Substitutions in a nanobody against the transcriptional regulator BlaI

The target, BlaI from Actinomycetota (possibly a single domain): MFGDLEQAVMDVLWASPTAMSVRDVQAALANDRELAYTTVMTVMDRLAKKGQVTRELDGRAWQYRPSRTWVQMVANEIVGILSNGTPEQARAVLEAVHERVG

The starting nanobody: EVQLVESGGGLVQPGGSLRLSCAASGRTSSIFIMAWFRQAPGQEREFVAGIVVSVSYTLYADSVRGRFTNSRDNSKNTLYLQMNSLRAEDTAVYYCAAHVYRGNNYMDNESNYDYWGQGTLVTVSS

Computed backbone of the complex, before any changes:
Amino acid sequence: MFGDLEQAVMDVLWASPTAMSVRDVQAALANDRELAYTTVMTVMDRLAKKGQVTRELDGRAWQYRPSRTWVQMVANEIVGILSNGTPEQARAVLEAVHERVG
Amino acid sequence: EVQLVESGGGLVQPGGSLRLSCAASGRTSSIFIMAWFRQAPGQEREFVAGIVVSVSYTLYADSVRGRFTNSRDNSKNTLYLQMNSLRAEDTAVYYCAAHVYRGNNYMDNESNYDYWGQGTLVTVSS
Repeated sequence: MFGDLEQAVMDVLWASPTAMSVRDVQAALANDRELAYTTVMTVMDRLAKKGQVTRELDGRAWQYRPSRTWVQMVANEIVGILSNGTPEQARAVLEAVHERVG
Repeated sequence: EVQLVESGGGLVQPGGSLRLSCAASGRTSSIFIMAWFRQAPGQEREFVAGIVVSVSYTLYADSVRGRFTNSRDNSKNTLYLQMNSLRAEDTAVYYCAAHVYRGNNYMDNESNYDYWGQGTLVTVSS
């Protein structure tokens, strides 16, 4: 599952109707916590390397959105559902799913 | 199940202010997004403002940006809409809505919302 800051970034990106730059995400999180630009950038880069987000260059800034591959879209839906429980509950569900998907 | 109850509507003069409340009850820990929509007579329901509960990220419709402020009291599971500089075109029934579960669910898309309140009428008239 995501770390605390990764989850916060994904929550913003999942809810946004448009792609967002690092600065846009930084601004979106500012009401809850003050984060350095480079901290947000590092987390967004990590999410991109994990395949959780994609990015496109628009003018002078990278614009990020949740990944739209079929696998990633379905995985994001599942993660959303599991985020309503504890990490232990999520792990147990995933184990149960794995046992059924043989 | 989530239940939503709006309050705070009424009659107000142009330029005036109102504060709407939406009290959430039931399985409120599952709420991902709360939002306000409004519907004027003869119009389609439209997005006004939304908030991502976990991080307080707020999105506003262009027509209300700068005049309306969305906020939430986590301890009371209550969403507020502070409406300032009200105009006649703000007259509408205002609905609170909630979307549960994380995922690719855009804040301004009405079809994503699972739970709706009954609405509260705001009338802006001289």

The site is mostly helical, taking in target Ala8, Asp11, Val12, Trp14 and Ala15 along with Ala28, Leu29 and Asn31. It also includes loop residues Ser16, Pro17 and Met20, and Pro66 on a strand. Numbering is sequential along each chain, with no antibody scheme. Every structure and binding outcome here comes from computation rather than experiment. Each step modifies the template, meaning the best design so far.

Step 1 is Y57N in CDR2, and the resulting complex is likely far looser than the starting one. Binder Tyr57 lies against target Val12 and Ala28, whereas the variant cannot be placed reliably. A small polar amide is probably a poor replacement for a ring covering these nonpolar side chains.

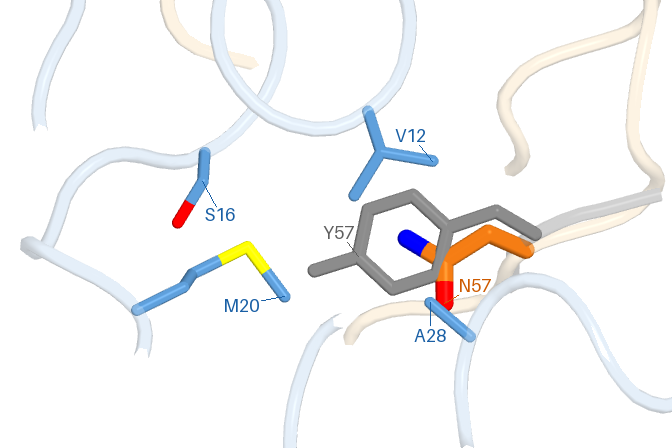
Y57N, with the old side chain gray, the new one orange, and target Val12, Ser16, Met20 and Ala28 blue. Here and below, any dashes link polar atoms that lie close in one sampled model; some don't hold up in repeat predictions, and the text doesn't count them.

Step 2, R102Y in CDR3, is predicted to be neutral for binding. Binder Arg102 rests against target Asp11 and Trp14 and forms a salt bridge with the aspartate. Tyrosine gives up those contacts and meets target Trp70 instead, so aromatic packing may offset the loss. The template keeps arginine.

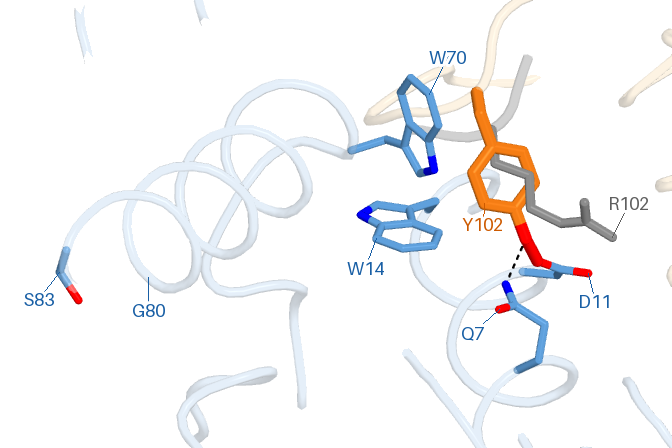
R102Y with target Asp11, Trp14 and Trp70.

Step 3 is N104M in CDR3, and as I read the prediction, it is a non-event for binding. Binder Asn104 only grazes the target around Trp14, Pro66 and Met73. The longer methionine settles against target Pro66 and Arg68, but this brings no evident benefit and is not kept.

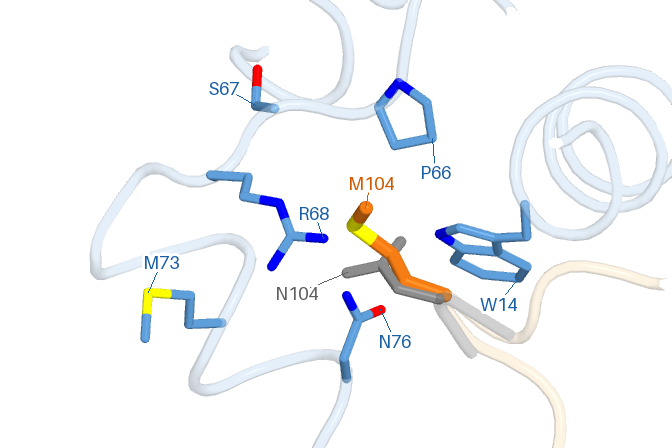
N104M with target Trp14, Pro66, Arg68 and Met73.

Step 4 is N104K, for which the model gives impaired binding. Asparagine's light contacts give way to an uncertain binding position. Since methionine is tolerated, length alone seems an unlikely cause, and I suspect the positive charge near target Arg68.

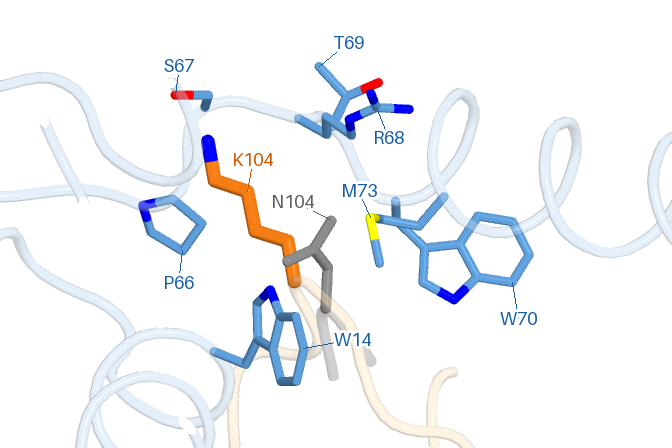
N104K with target Pro66, Arg68 and Trp70.

Step 5 pairs Y57R with Y101F in CDR3, and the complex is likely much looser than with the template. Binder Tyr57 normally covers target Val12 and Ala28 while binder Tyr101 touches target Ile81, but no dependable arrangement emerges for the variant. A charge on that nonpolar patch is a plausible problem, though this step does not separate the substitutions.

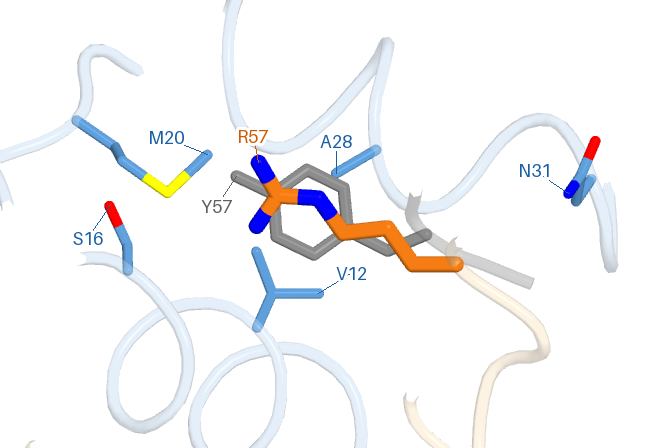
Y57R with target Val12, Met20 and Ala28.

Step 6, Y101F with N104H, is expected to be neutral for binding, and neither is kept. Binder Phe101 loses tyrosine's contact with target Ile81, while binder His104 leans on target Pro66 and Arg68, much as methionine does. Unless these effects cancel, Y101F is harmless, which points toward Y57R as the trouble in step 5.

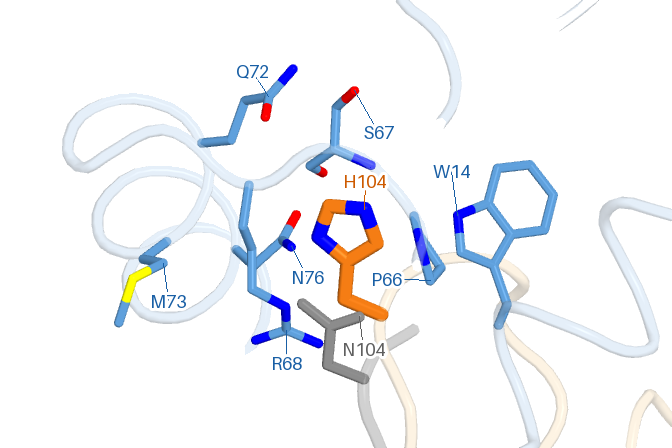
N104H with target Pro66, Arg68 and Met73.

Step 7 is S56G in CDR2, which I read as a predicted gain for binding. Serine and glycine both make a backbone hydrogen bond to target Asn31, so the contacts do not explain it. Glycine allows more backbone angles and might ease the loop between binder Val55 and Tyr57. S56G joins the template.

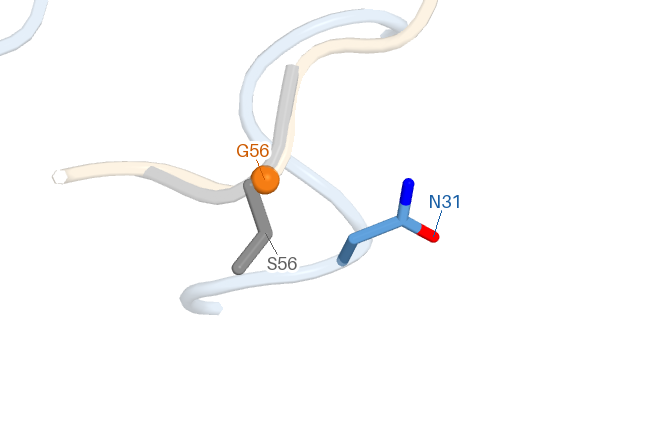
S56G with target Asn31.

Step 8 is F32W in CDR1, and the model returns weaker binding. In this template binder Phe32 sits against target Asp11, whereas tryptophan contacts target Trp14 and Ala15. The bulkier ring may disturb the fit where CDR3 hydrogen-bonds to the backbone of those two residues. Phenylalanine stays.

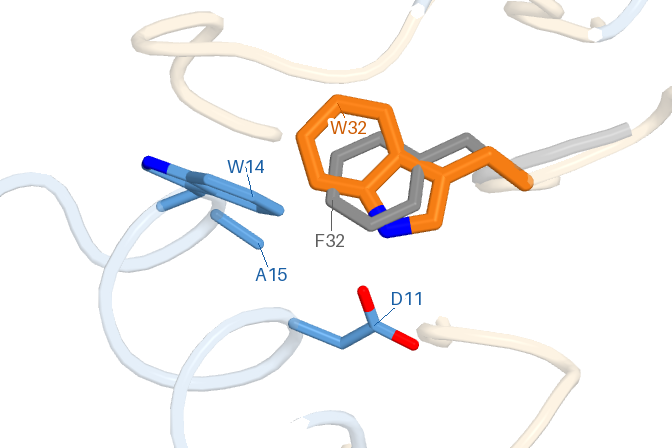
F32W with target Asp11, Trp14 and Ala15, the old binder overlaid on the new pose.

Step 9 combines Y57M with G103M in CDR3, giving a complex that is likely far looser than the template's. Binder Tyr57 now contacts target Met20 as well as Val12 and Ala28, and binder Gly103 skims target Trp14 and Trp70. The variant has no convincing placement. Methionine may lack the flat surface useful at 57, or crowd the tryptophans from 103, and I cannot tell which matters.

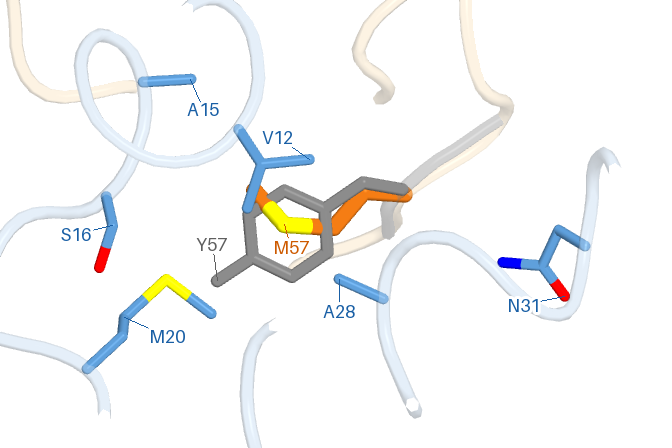
Y57M with target Val12, Met20 and Ala28.

Step 10, F32L with V55T in CDR2, is computed to be strongly unfavorable for binding. In the template, binder Phe32 meets target Asp11 and binder Val55 nestles against target Ala8 and Leu29, but the variant's contacts are uncertain. Threonine keeps valine's shape while bringing a hydroxyl to a nonpolar spot, and leucine removes an aromatic face. Either could be costly.

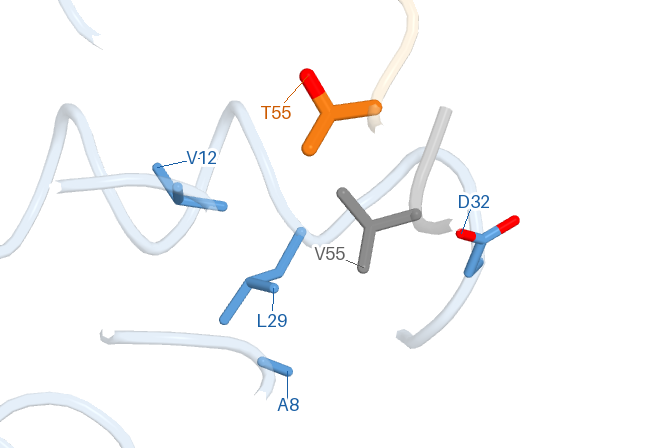
V55T with target Ala8, Val12, Leu29 and Asp32.

Step 11 is Y106L in CDR3, and to my eye the predicted binding is unchanged. Binder Tyr106 lies against target Ser16 and Pro17, and leucine retains only the proline contact. That suggests the ring and its hydroxyl are dispensable, though the template stays as it is.

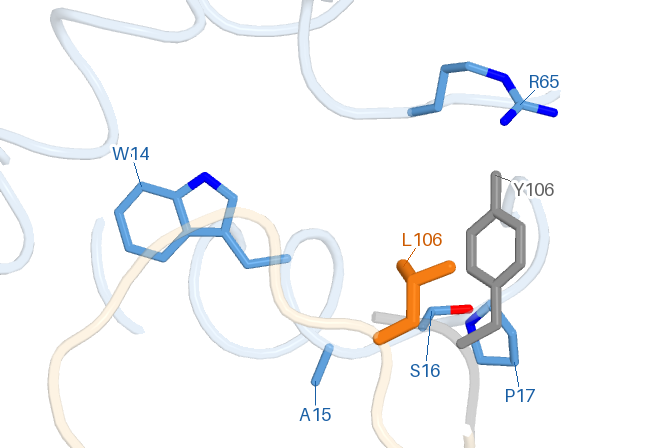
Y106L with target Ser16 and Pro17.

Step 12 is V55N with Y106F, and the model reports severely impaired binding. Neither binder Val55's contacts with target Ala8 and Leu29 nor binder Tyr106's with target Ser16 and Pro17 can be traced in the poorly defined complex. Because position 106 tolerates leucine, I lean toward the polar amide at 55 as the cause, although it is not tested alone.

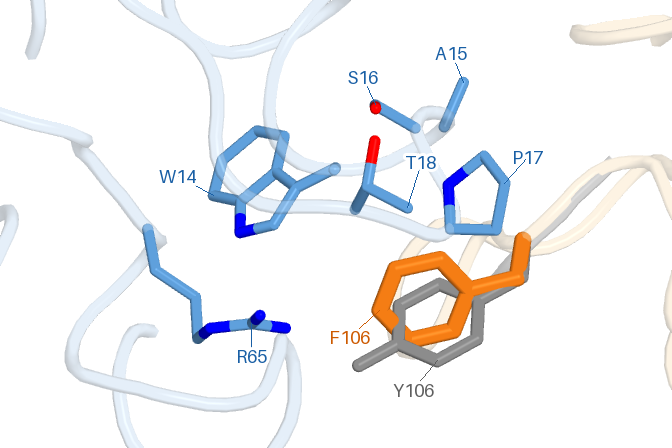
Y106F with target Ser16 and Pro17, the variant overlaid on the template's pose.

Step 13 is Y106P, and this complex is likely tighter than with the template. Like leucine, proline keeps the contact with target Pro17 and drops the one with Ser16, so contacts alone do not account for the difference. Its ring restricts the backbone and may hold binder Asn105 and Met107 ready for their main-chain hydrogen bonds to target Trp14 and Ala15. The template now carries S56G and Y106P.

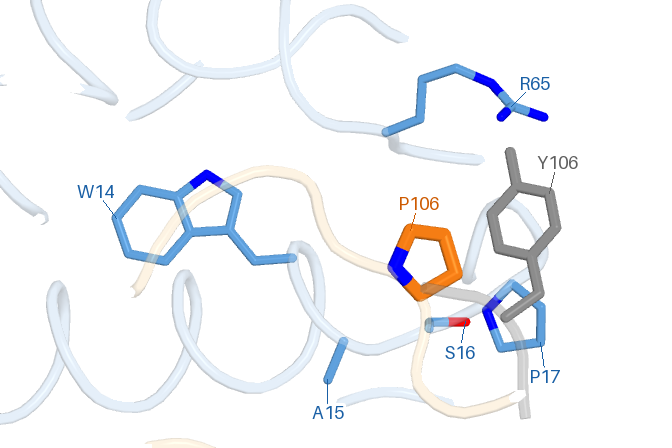
Y106P with target Trp14, Ala15, Ser16 and Pro17.

Step 14, D114Q in CDR3, is modelled as neutral for binding and is not kept. Neither aspartate nor glutamine makes lasting contact with the target, so the charge here probably matters little.

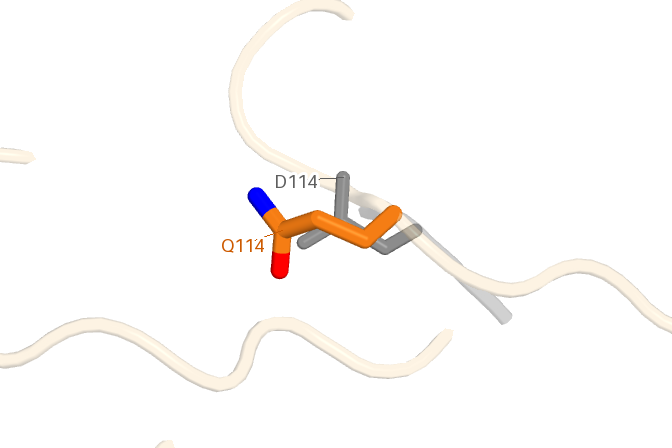
D114Q, with no target residue near enough to draw.

Step 15 is R27Y in CDR1 with V52N in CDR2, and the way I see it, this is a large predicted loss. Binder Arg27 has no consistent target contact, and binder Val52 only brushes target Asp11 and Ala15, yet the variant cannot be positioned with confidence. These contacts explain little. Valine might support the shape of CDR2, but either substitution could be responsible.

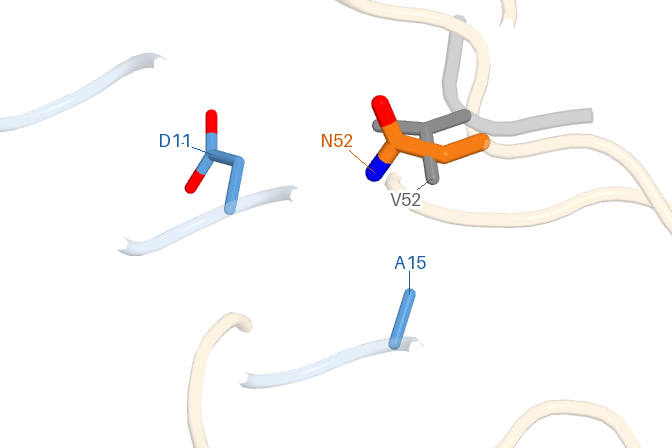
V52N with target Asp11 and Ala15.

Step 16 is T58I in CDR2 with H99N in CDR3, and the model gives improved binding. Neither original residue steadily touches the target. Afterward, binder Ile58 just reaches target Asn31, while binder Asn99 still has no regular partner there. The benefit may come indirectly through loop shape, and it cannot be assigned to one substitution. Both are carried forward.

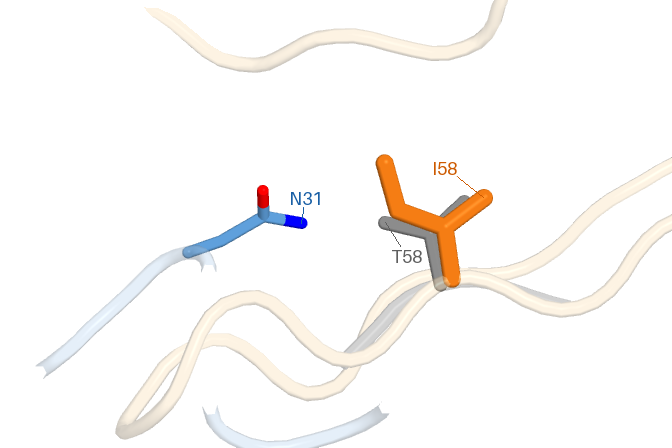
T58I with target Asn31.

The best design overall carries S56G, T58I, H99N and Y106P. It is predicted to bind far better than the start, with a confidently modelled interface.

Its sequence: EVQLVESGGGLVQPGGSLRLSCAASGRTSSIFIMAWFRQAPGQEREFVAGIVVSVGYILYADSVRGRFTNSRDNSKNTLYLQMNSLRAEDTAVYYCAANVYRGNNPMDNESNYDYWGQGTLVTVSS

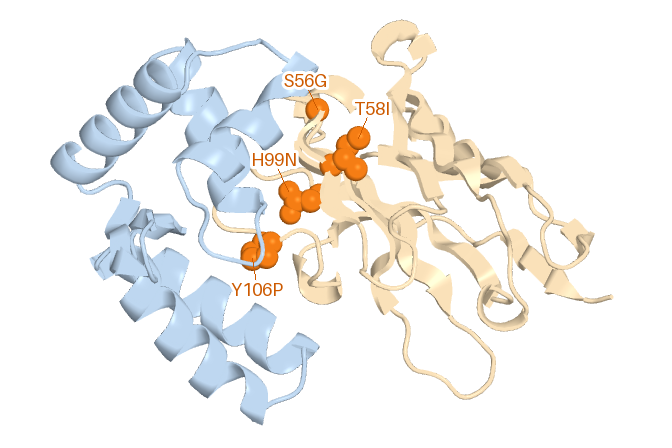
The whole final complex, with the target pale blue, the binder pale orange and the substituted side chains as orange spheres.

For this target, the predictions favor a CDR2 that covers the nonpolar surface. Binder Tyr57 spreads its ring over target Val12, Ser16, Met20 and Ala28, and the small hydrophobic binder Val55 fits against target Ala8 and Leu29. Binder Leu59 meets target Pro17, while binder Ser54 and Gly56 hydrogen-bond to target Asp11 and Asn31, respectively. From CDR1, Phe32 covers target Asp11 and Trp14, and Ile33 meets target Ala15.

In CDR3, they favor main-chain pairing of binder Asn105 and Met107 with target Trp14 and Ala15, with binder Pro106 and Asp108 against target Pro17. Binder Arg102 supplies a salt bridge to target Asp11, although tyrosine does about as well. Glycine at 56, proline at 106 and the Ile58 and Asn99 pair are preferred, perhaps because they shape the loops around existing contacts.

The predictions argue against asparagine at binder position 57, tryptophan at 32 and lysine at 104. On the weaker evidence of paired substitutions, they also discourage other replacements for Tyr57, polar side chains at 52 or 55, and bulk at 103.